The target is the MJ1316 RNA cyclic group end recognition domain-containing protein from Thermodesulfobacteriota.

Target sequence: MTPIQDLLNRIQWDPVFSKADFRIGYYDRLEDAIFFVSPKQVLQEKGDHFSVRIIDDEGVSHMVPLHRIKAVYRNGKPIWKRDR

Starting antibody Fv, numbered sequentially along each chain: VH: QVQLTESGPGLVAPSQSLSITCTVSGFELIFFNVHWVRQPPGKGLEWLVVIKLNGGTYYNSALKSRLSISKDNSKSQVFLKMNSLQTDDTAMYYCARSYRLDYWGQGTTLTVSS VL: DIELTQSPATLSVTPGDSVSLSCRASQSVGKSLHWYQQKSHESPRLLIKYGKKRASGIPSRFSGSGSGTDFTLSINSVETEDFGMYFCQQRYDFLLTFGGGTKLEIK

Structure prediction before any mutation:
């Protein structure tokens, strides 16, 4: 299975692959729920291999460990999932 | 768009059991918790139970002996059972999503009467 | 067990008045307190989450403040559509409780 960091990089920078509608699912511990965001809401810091910054639909920033990214959909189809 | 819709029997005799169903759309039950909340006529809100995205359950301790919750993820349905109904169980019954209850159904009325 | 006490029980106002509704917790709930509006014959609607953040689509005349045990919902310049019930709700562990509600009614 592709490491999630490699998939996020591909979504961000691959000029052909990135031309799709992506939904990235992350676990929010406070809500005990999995929320979905678009790639533009996911910000990767240079040199940070363990977390991303997610800006939710209300503009609130969350620092999300990569292990809490649980699913990725491309054009409505699941292309990546994490069981735990 | 997110929707929750409750369906139930409407009228039930005392000592019988309630079965009500929450049907959801616009999200999957494997990603969100679903709660049941009731409201007697003219009164406040009482939280009953949650079923979590992973299937775990937590009940209002005062009602736990009479409540049971389950779900079918593939059918997008959550099921609530309540046994030994009495007239003071008469209420509007709602299902709602997540712990901040950001989406609610329109409710289904239960009347417990002879 | 955490109790939520809402006051006043009823608040009678004229449209255009500004009001504050109180919710007091028997012990600290941090920021895990949410406010709901319920109009007659409708389901509750989330207004304010985590003590102070307006939910999506909620007018700016609604605001929340407080933390720990004392929380306030403020409505600046009440409109006729605002009359109804207001409930606070807290979460402790996986259990939820609601306050008894404040009725906002026309004077």
């Amino acid at each position: 299975m592709t490491p999630i960091q490699d998939l996020l990089n591909r979504i961000q920078w691959d000029p052909v692959f990135s031309k799709a509608d992506f939904r990235i699912g992350y676990y929010d511990r406070l809500e005990d729920a999995i929320f979905f965001v678009s790639p533009k809401q996911v910000l990767q810091e240079k040199g940070d291999h363990f977390s991303v910054r997610i800006i939710d639909d209300e503009g609130v920033s969350h620092m999300v460990p990569l292990h809490r990214i649980k699913a990725v959909y491309r054009n409505g189809k699941p292309i990546w999932k994490r069981d735990r | 768009q997110v929707q929750l819709t409750e369906s139930g029997p409407g009228l039930v005799a005392p000592s019988q059991s309630l079965s009500i169903t929450c049907t959801v759309s616009g999200f999957e039950l494997i990603f969100f918790n679903v709660h049941w909340v009731r409201q007697p006529p003219g009164k406040g809100l009482e939280w009953l139970v949650v079923i979590k995205l992973n299937g775990g359950t937590y009940y209002n301790s005062a009602l736990k002996s009479r409540l049971s919750i389950s779900k079918d993820n593939s059918k997008s349905q959550v099921f609530l059972k309540m046994n030994s109904l009495q007239t003071d169980d008469t209420a509007m019954y709602y299902c709602a999503r997540s712990y901040r209850l950001d989406y609610w159904g329109q409710g289904t009325t239960l009347t417990v009467s002879s | 067990d955490i109790e939520l006490t809402q006051s006043p029980a009823t608040l009678s106002v004229t449209p255009g008045d500004s009001v504050s509704l109180s919710c007091r917790a028997s012990q600290s709930v941090g920021k895990s307190l949410h406010w709901y509006q319920q109009k007659s014959h409708e389901s509750p609607r989330l207004l304010i989450k985590y003590g102070k953040k307006r939910a999506s689509g909620i007018p700016s005349r609604f605001s929340g403040s407080g933390s720990g045990t004392d929380f306030t919902l403020s409505i600046n310049s009440v409109e006729t559509e605002d009359f109804g019930m207001y409930f606070c709700q807290q979460r402790y562990d996986f259990l939820l409780t609601f306050g008894g509600g404040t009725k906002l009614e026309i004077k």

Every structure and binding effect described here is a model's prediction, not an experimental result.

The first mutant changes heavy-chain Phe32 to Val in CDR-H1, where the ring rests against target Ala33 and Phe35. Computed binding goes down. Valine only grazes Ala33 and loses Phe35, while neighboring contacts shift. It is probably too short to cover this hydrophobic patch, and the starting design remains the parent.

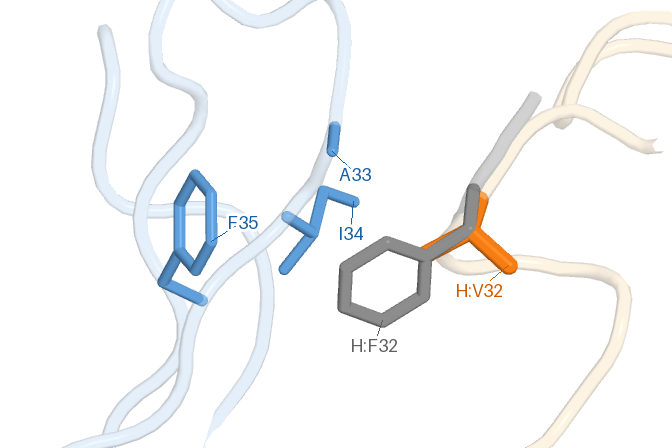
Heavy-chain Phe32 to Val, with the old side chain in gray, the new one in orange, and target Ala33, Ile34 and Phe35 in blue. Throughout, dashed lines are the polar contacts of just the one model drawn; the text follows the consensus of the predictions, so the two can differ.

In CDR-H2, heavy-chain Leu53 lies against target Asp32 and Ile34. With Leu53 to Ile, the modelled interface deteriorates sharply. No reliable bound arrangement emerges, so there are no new contacts to explain it. Since the two residues are equal in size, isoleucine's branch close to the backbone may be the problem.

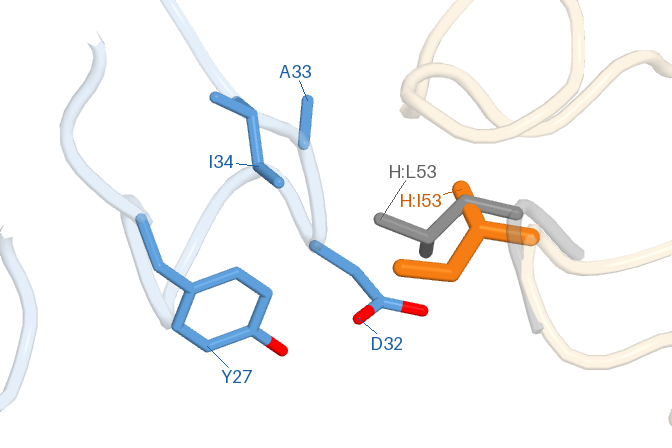
Heavy-chain Leu53 to Ile, overlaid on the parent's pose, with target Tyr27, Asp32, Ala33 and Ile34.

Heavy-chain Phe31 to Leu alters a CDR-H1 residue that touches target Ile34 and Phe36 and forms a backbone-to-backbone hydrogen bond with Ile34. The change is computed to be strongly unfavorable, and the antibody can no longer be placed with confidence. Leucine offers the same backbone groups, which suggests that the aromatic ring is what holds this loop against the target strand.

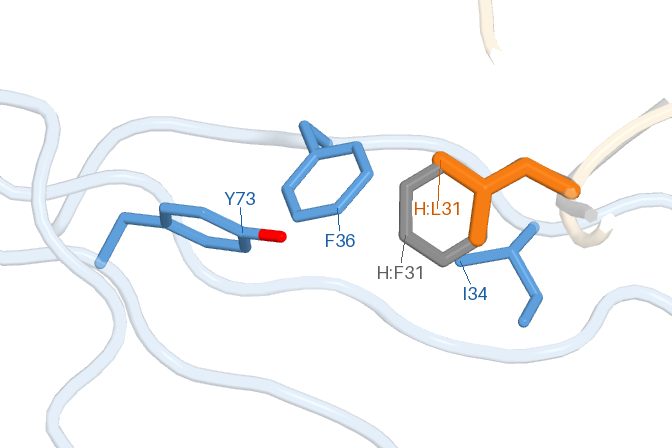
Heavy-chain Phe31 to Leu, beside target Ile34, Phe36 and Tyr73.

Heavy-chain Arg100, in CDR-H3, leans on target Glu31 and forms a salt bridge with it. On changing Arg100 to Val, computed binding goes down steeply. The structure of the complex becomes uncertain, plausibly because a short hydrocarbon side chain has nothing to offer a carboxylate.

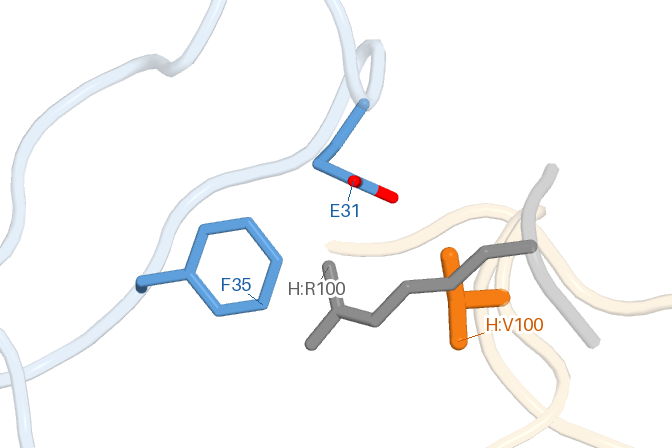
Heavy-chain Arg100 to Val, with target Glu31 and Phe35.

Heavy-chain Arg100 to Glu reverses the charge of that same partner of target Glu31. The modelled interface deteriorates badly, again without a dependable pose. Glutamate is longer and more polar than valine, but it would put one acid beside another, so repulsion probably adds to the loss of the salt bridge.

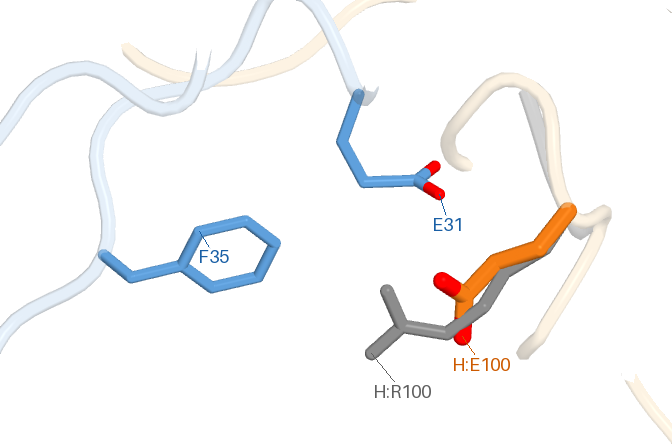
Heavy-chain Arg100 to Glu, with target Glu31 and Phe35.

Light-chain Lys49 is a framework residue that forms a salt bridge with Glu58 in a target loop. Changing Lys49 to Gln is computed to be unfavorable. Glutamine finds no lasting contact with the target, suggesting that this position contributes through its positive charge even though it lies outside the CDRs.

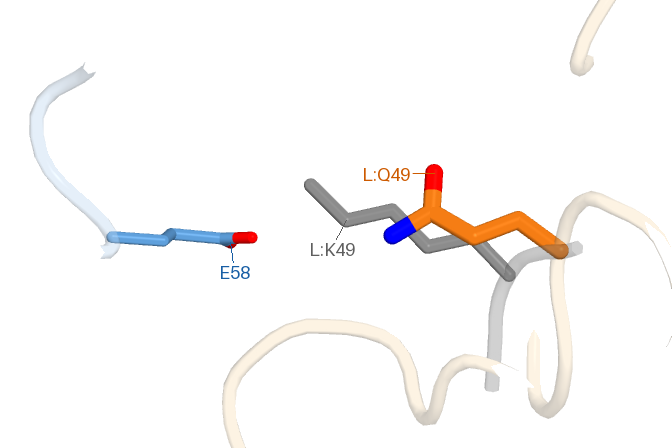
Light-chain Lys49 to Gln, near target Glu58.

Light-chain Tyr50 to His changes a CDR-L2 residue that hydrogen bonds to target Glu31. Computed binding goes down. Histidine also hydrogen bonds to Glu31, so the contacts alone do not explain the drop. The smaller ring may fill the space less well or make the bond with poorer geometry.

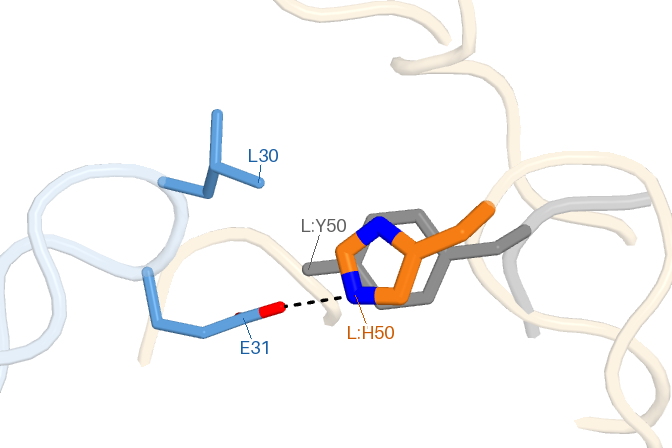
Light-chain Tyr50 to His, beside target Leu30 and Glu31.

Heavy-chain Arg100 to Asn puts a neutral amide where the parent has its CDR-H3 salt bridge to target Glu31. The modelled interface deteriorates, though less than with valine or glutamate. Asparagine hydrogen bonds to Glu31, but the salt bridge from light-chain Lys49 to target Glu58 is lost. The series suggests that a neutral donor only partly replaces a long, positive side chain here.

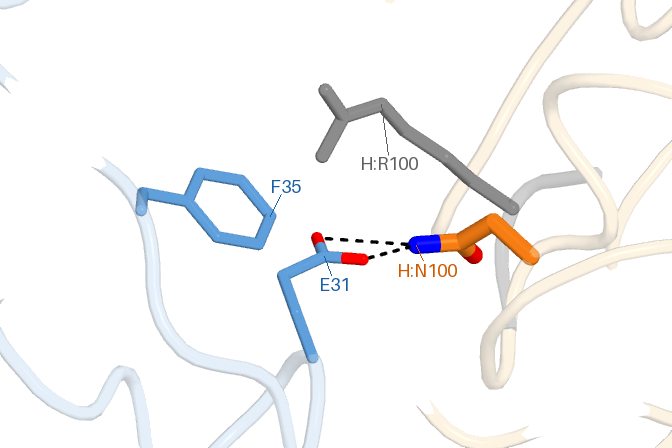
Heavy-chain Arg100 to Asn, with target Glu31 and Phe35.

Heavy-chain Leu53 to Asn swaps the side chain lying on target Asp32 and Ile34 for a polar one of similar shape. Computed binding goes down by a wide margin, and no trustworthy complex is predicted. Taken with the isoleucine result, this suggests that both hydrophobicity and shape matter at this position.

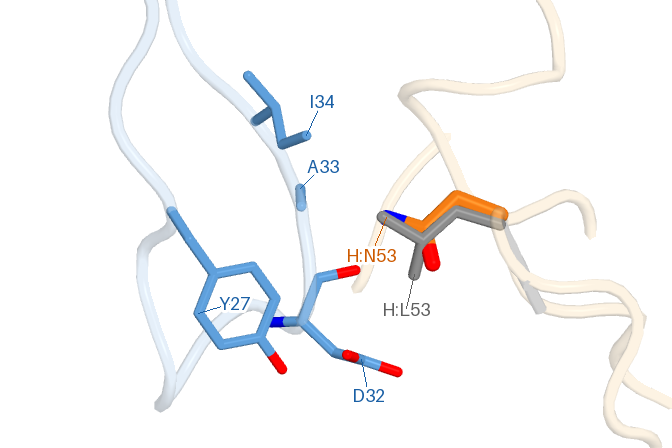
Heavy-chain Leu53 to Asn, overlaid on the parent's pose, with target Tyr27, Asp32, Ala33 and Ile34.

Heavy-chain Lys52, in CDR-H2, forms a salt bridge with target Asp32. With Lys52 to Arg, the modelled interface improves, and this mutant becomes the parent. Arginine makes the same salt bridge, so no new contact accounts for the gain. Its longer reach and flat guanidinium group may simply meet the carboxylate at a better angle.

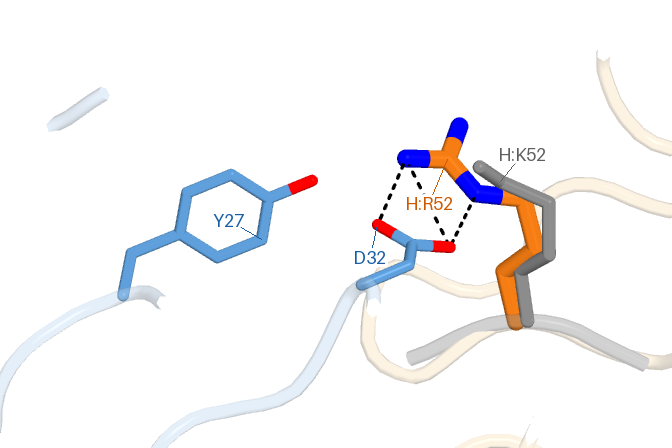
Heavy-chain Lys52 to Arg, near target Tyr27 and Asp32.

Heavy-chain Asn33 to Pro replaces a CDR-H1 residue that hydrogen bonds to the backbone and side chain of target Asp32. The change is computed to be favorable and joins Arg52 in the parent. Proline gives up those bonds and nestles against target Asp32 and Ala33. Elsewhere, heavy-chain Tyr99 gains contact with target Glu31, and light-chain Arg91 gains a hydrogen bond to the backbone of target Arg29. Proline restricts its own backbone, so it may hold the loop in a shape that seats the surrounding residues better.

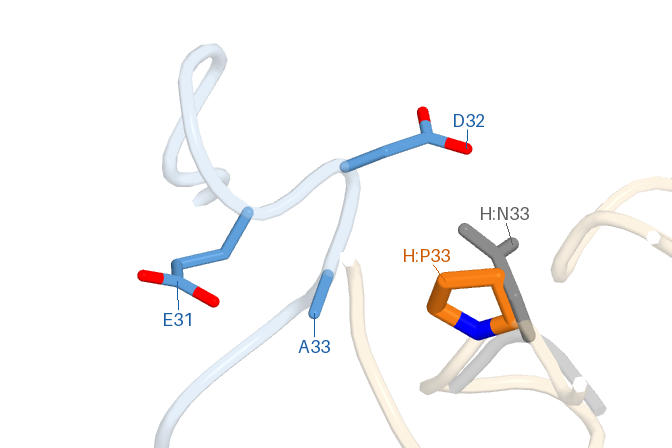
Heavy-chain Asn33 to Pro, with target Glu31, Asp32 and Ala33.

In this parent, light-chain Arg91 of CDR-L3 hydrogen bonds to the backbone of target Arg29 and Leu30. After changing Arg91 to Ser, computed binding goes down sharply. Serine makes no persistent contact with the target, and heavy-chain Ser98 loses its hydrogen bond to target Glu31. A hydroxyl can donate to a backbone carbonyl, but this one probably cannot reach.

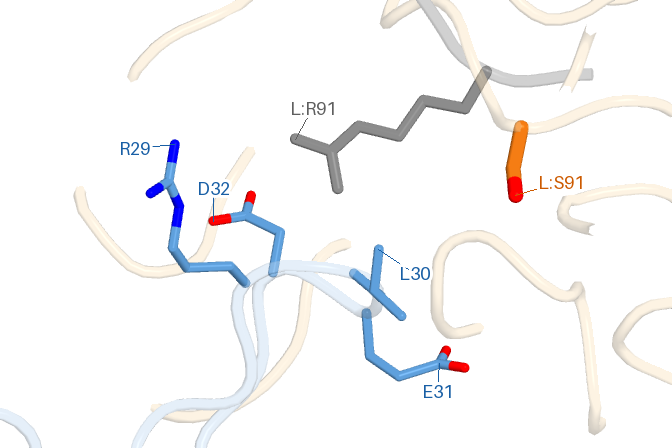
Light-chain Arg91 to Ser, with target Arg29, Leu30, Glu31 and Asp32.

Heavy-chain Tyr99 to Asp changes a CDR-H3 residue that lies across target Glu31 and Asp32. The modelled interface deteriorates severely. The new carboxylate sits close to that of Asp32, and the hydrogen bonds from heavy-chain Ser98 and light-chain Arg91 to the target disappear. Repulsion between like charges probably unsettles the neighboring contacts too.

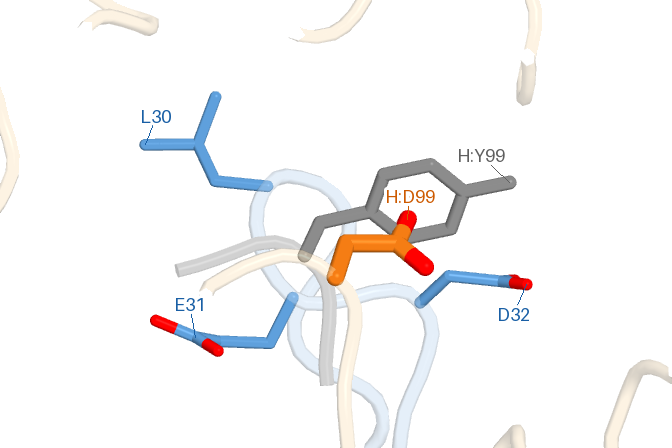
Heavy-chain Tyr99 to Asp, beside target Leu30, Glu31 and Asp32.

Light-chain Arg91 to Tyr puts an aromatic ring in place of the side chain that bonds to the backbone of target Arg29 and Leu30. This is computed to be unfavorable, though less so than serine. Tyrosine rests against Leu30 without making the hydrogen bonds, so its bulk seems to recover only part of what arginine provides.

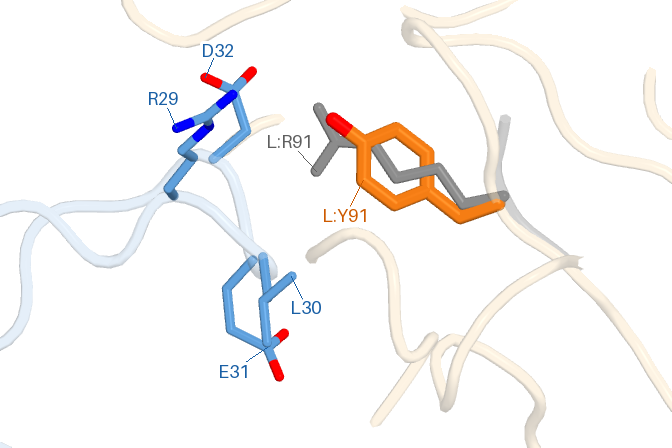
Light-chain Arg91 to Tyr, with target Arg29, Leu30, Glu31 and Asp32.

Heavy-chain Leu53 to Asn comes up again, now in the parent carrying Arg52 and Pro33, where the leucine touches target Tyr27, Asp32 and Ile34. Computed binding goes down, less steeply than before. Asparagine only brushes Asp32 and Ile34 and loses Tyr27. The improved surroundings may cushion the change, but an amide still appears a poor substitute for leucine's nonpolar surface.

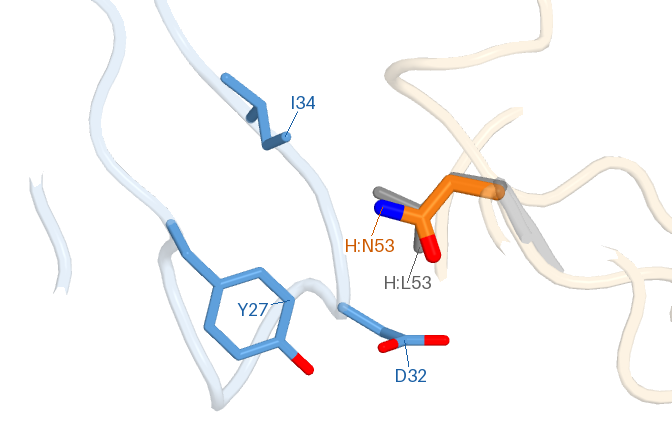
Heavy-chain Leu53 to Asn, near target Tyr27, Asp32 and Ile34.

Light-chain Arg91 to Gly removes the side chain that reaches the backbone of target Arg29 and Leu30. The modelled interface deteriorates. Glycine has no stable contact with the target, and heavy-chain Ser98 and Tyr99 both let go of target Glu31. Every replacement tried here loses the backbone hydrogen bonds, which is the likely common cause, although the contacts do not explain why glycine costs less than serine.

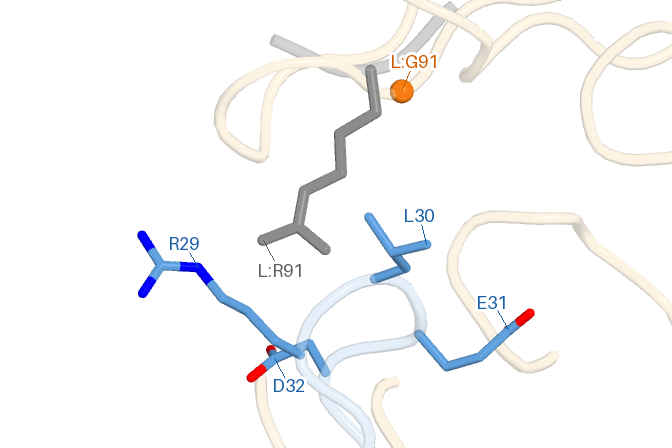
Light-chain Arg91 to Gly, with target Arg29, Leu30, Glu31 and Asp32.

Heavy-chain Tyr99 to Ser trades the ring lying on target Glu31 and Asp32 for a small polar side chain. Computed binding is essentially unchanged, and the parent keeps its tyrosine. Serine hydrogen bonds to the backbone of Glu31, which may offset the lost packing. The ring thus looks dispensable, pointing to charge as the main trouble with aspartate.

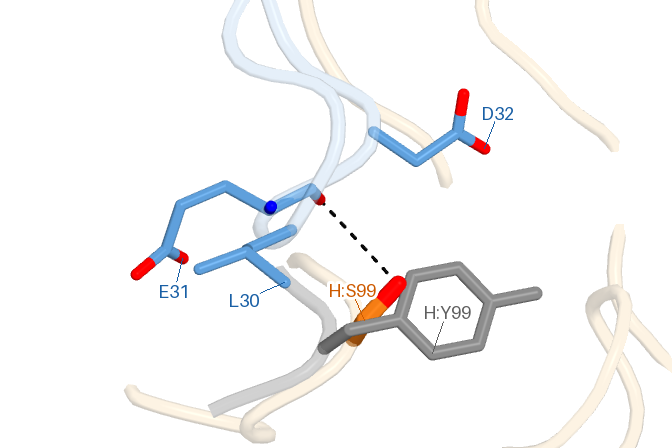
Heavy-chain Tyr99 to Ser, beside target Leu30, Glu31 and Asp32.

Heavy-chain Ser98, in CDR-H3, hydrogen bonds to target Glu31. With Ser98 to Leu, computed binding goes up, and the change is kept. Leucine leaves Glu31 and settles against target Phe35. Heavy-chain Leu53 gains contact with target Ala33, and heavy-chain Tyr99 adds a hydrogen bond to target Asp32. In exchange, heavy-chain Pro33 loses its packing on target Asp32 and Ala33, and light-chain Arg91 loses its bond to target Arg29. Covering Phe35 is probably worth more than serine's bond to a glutamate that already has other partners.

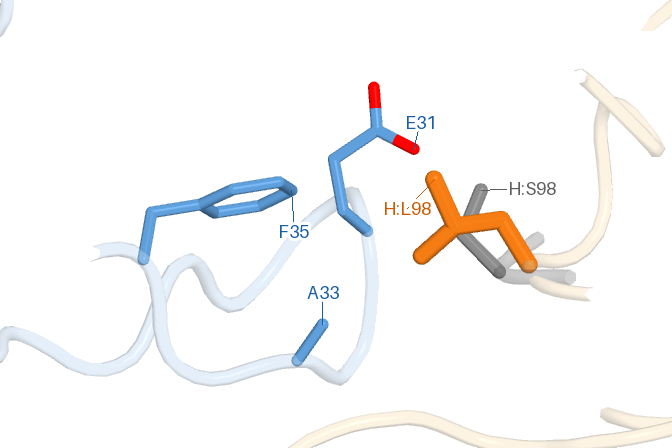
Heavy-chain Ser98 to Leu, with target Glu31, Ala33 and Phe35.

The best design overall combines heavy-chain Asn33 to Pro, Lys52 to Arg and Ser98 to Leu with an unchanged light chain. Its computed binding is far better than that of the starting design, and its interface is predicted with confidence.

Final sequence: VH: QVQLTESGPGLVAPSQSLSITCTVSGFELIFFPVHWVRQPPGKGLEWLVVIRLNGGTYYNSALKSRLSISKDNSKSQVFLKMNSLQTDDTAMYYCARLYRLDYWGQGTTLTVSS VL: DIELTQSPATLSVTPGDSVSLSCRASQSVGKSLHWYQQKSHESPRLLIKYGKKRASGIPSRFSGSGSGTDFTLSINSVETEDFGMYFCQQRYDFLLTFGGGTKLEIK

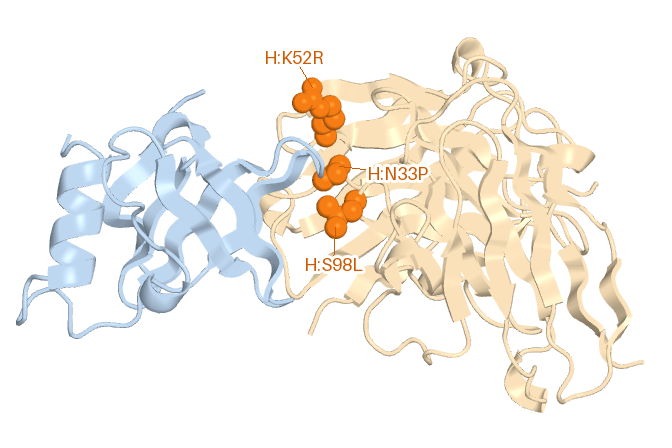
The whole final complex, with the target in pale blue, the antibody in pale orange, and the side chains that differ from the start as orange spheres.

The predictions favor a binder that meets the target's acidic residues with positive charge. That means heavy-chain Arg100 for target Glu31, heavy-chain Arg52 in preference to lysine for target Asp32, and light-chain Lys49 for target Glu58. Light-chain Tyr50 adds a hydrogen bond to Glu31, and light-chain Arg91 supplies a donor long enough to reach the target backbone at Leu30.

Along the adjoining target strand, from Ala33 to Phe36, they favor well-fitted hydrophobic side chains: phenylalanines at heavy-chain positions 31 and 32, and leucines at heavy-chain positions 53 and 98. Proline is preferred to asparagine at heavy-chain position 33, possibly for loop shape, since its direct contacts do not persist in the final design. Heavy-chain position 99 accepts either tyrosine or serine.

The predictions disfavor acidic side chains facing target Glu31 and Asp32, neutral replacements for heavy-chain Arg100 or light-chain Lys49 and Arg91, and smaller residues in place of the CDR-H1 phenylalanines or light-chain Tyr50. At heavy-chain position 53, they argue against both polar asparagine and isoleucine, conservative as the latter looks.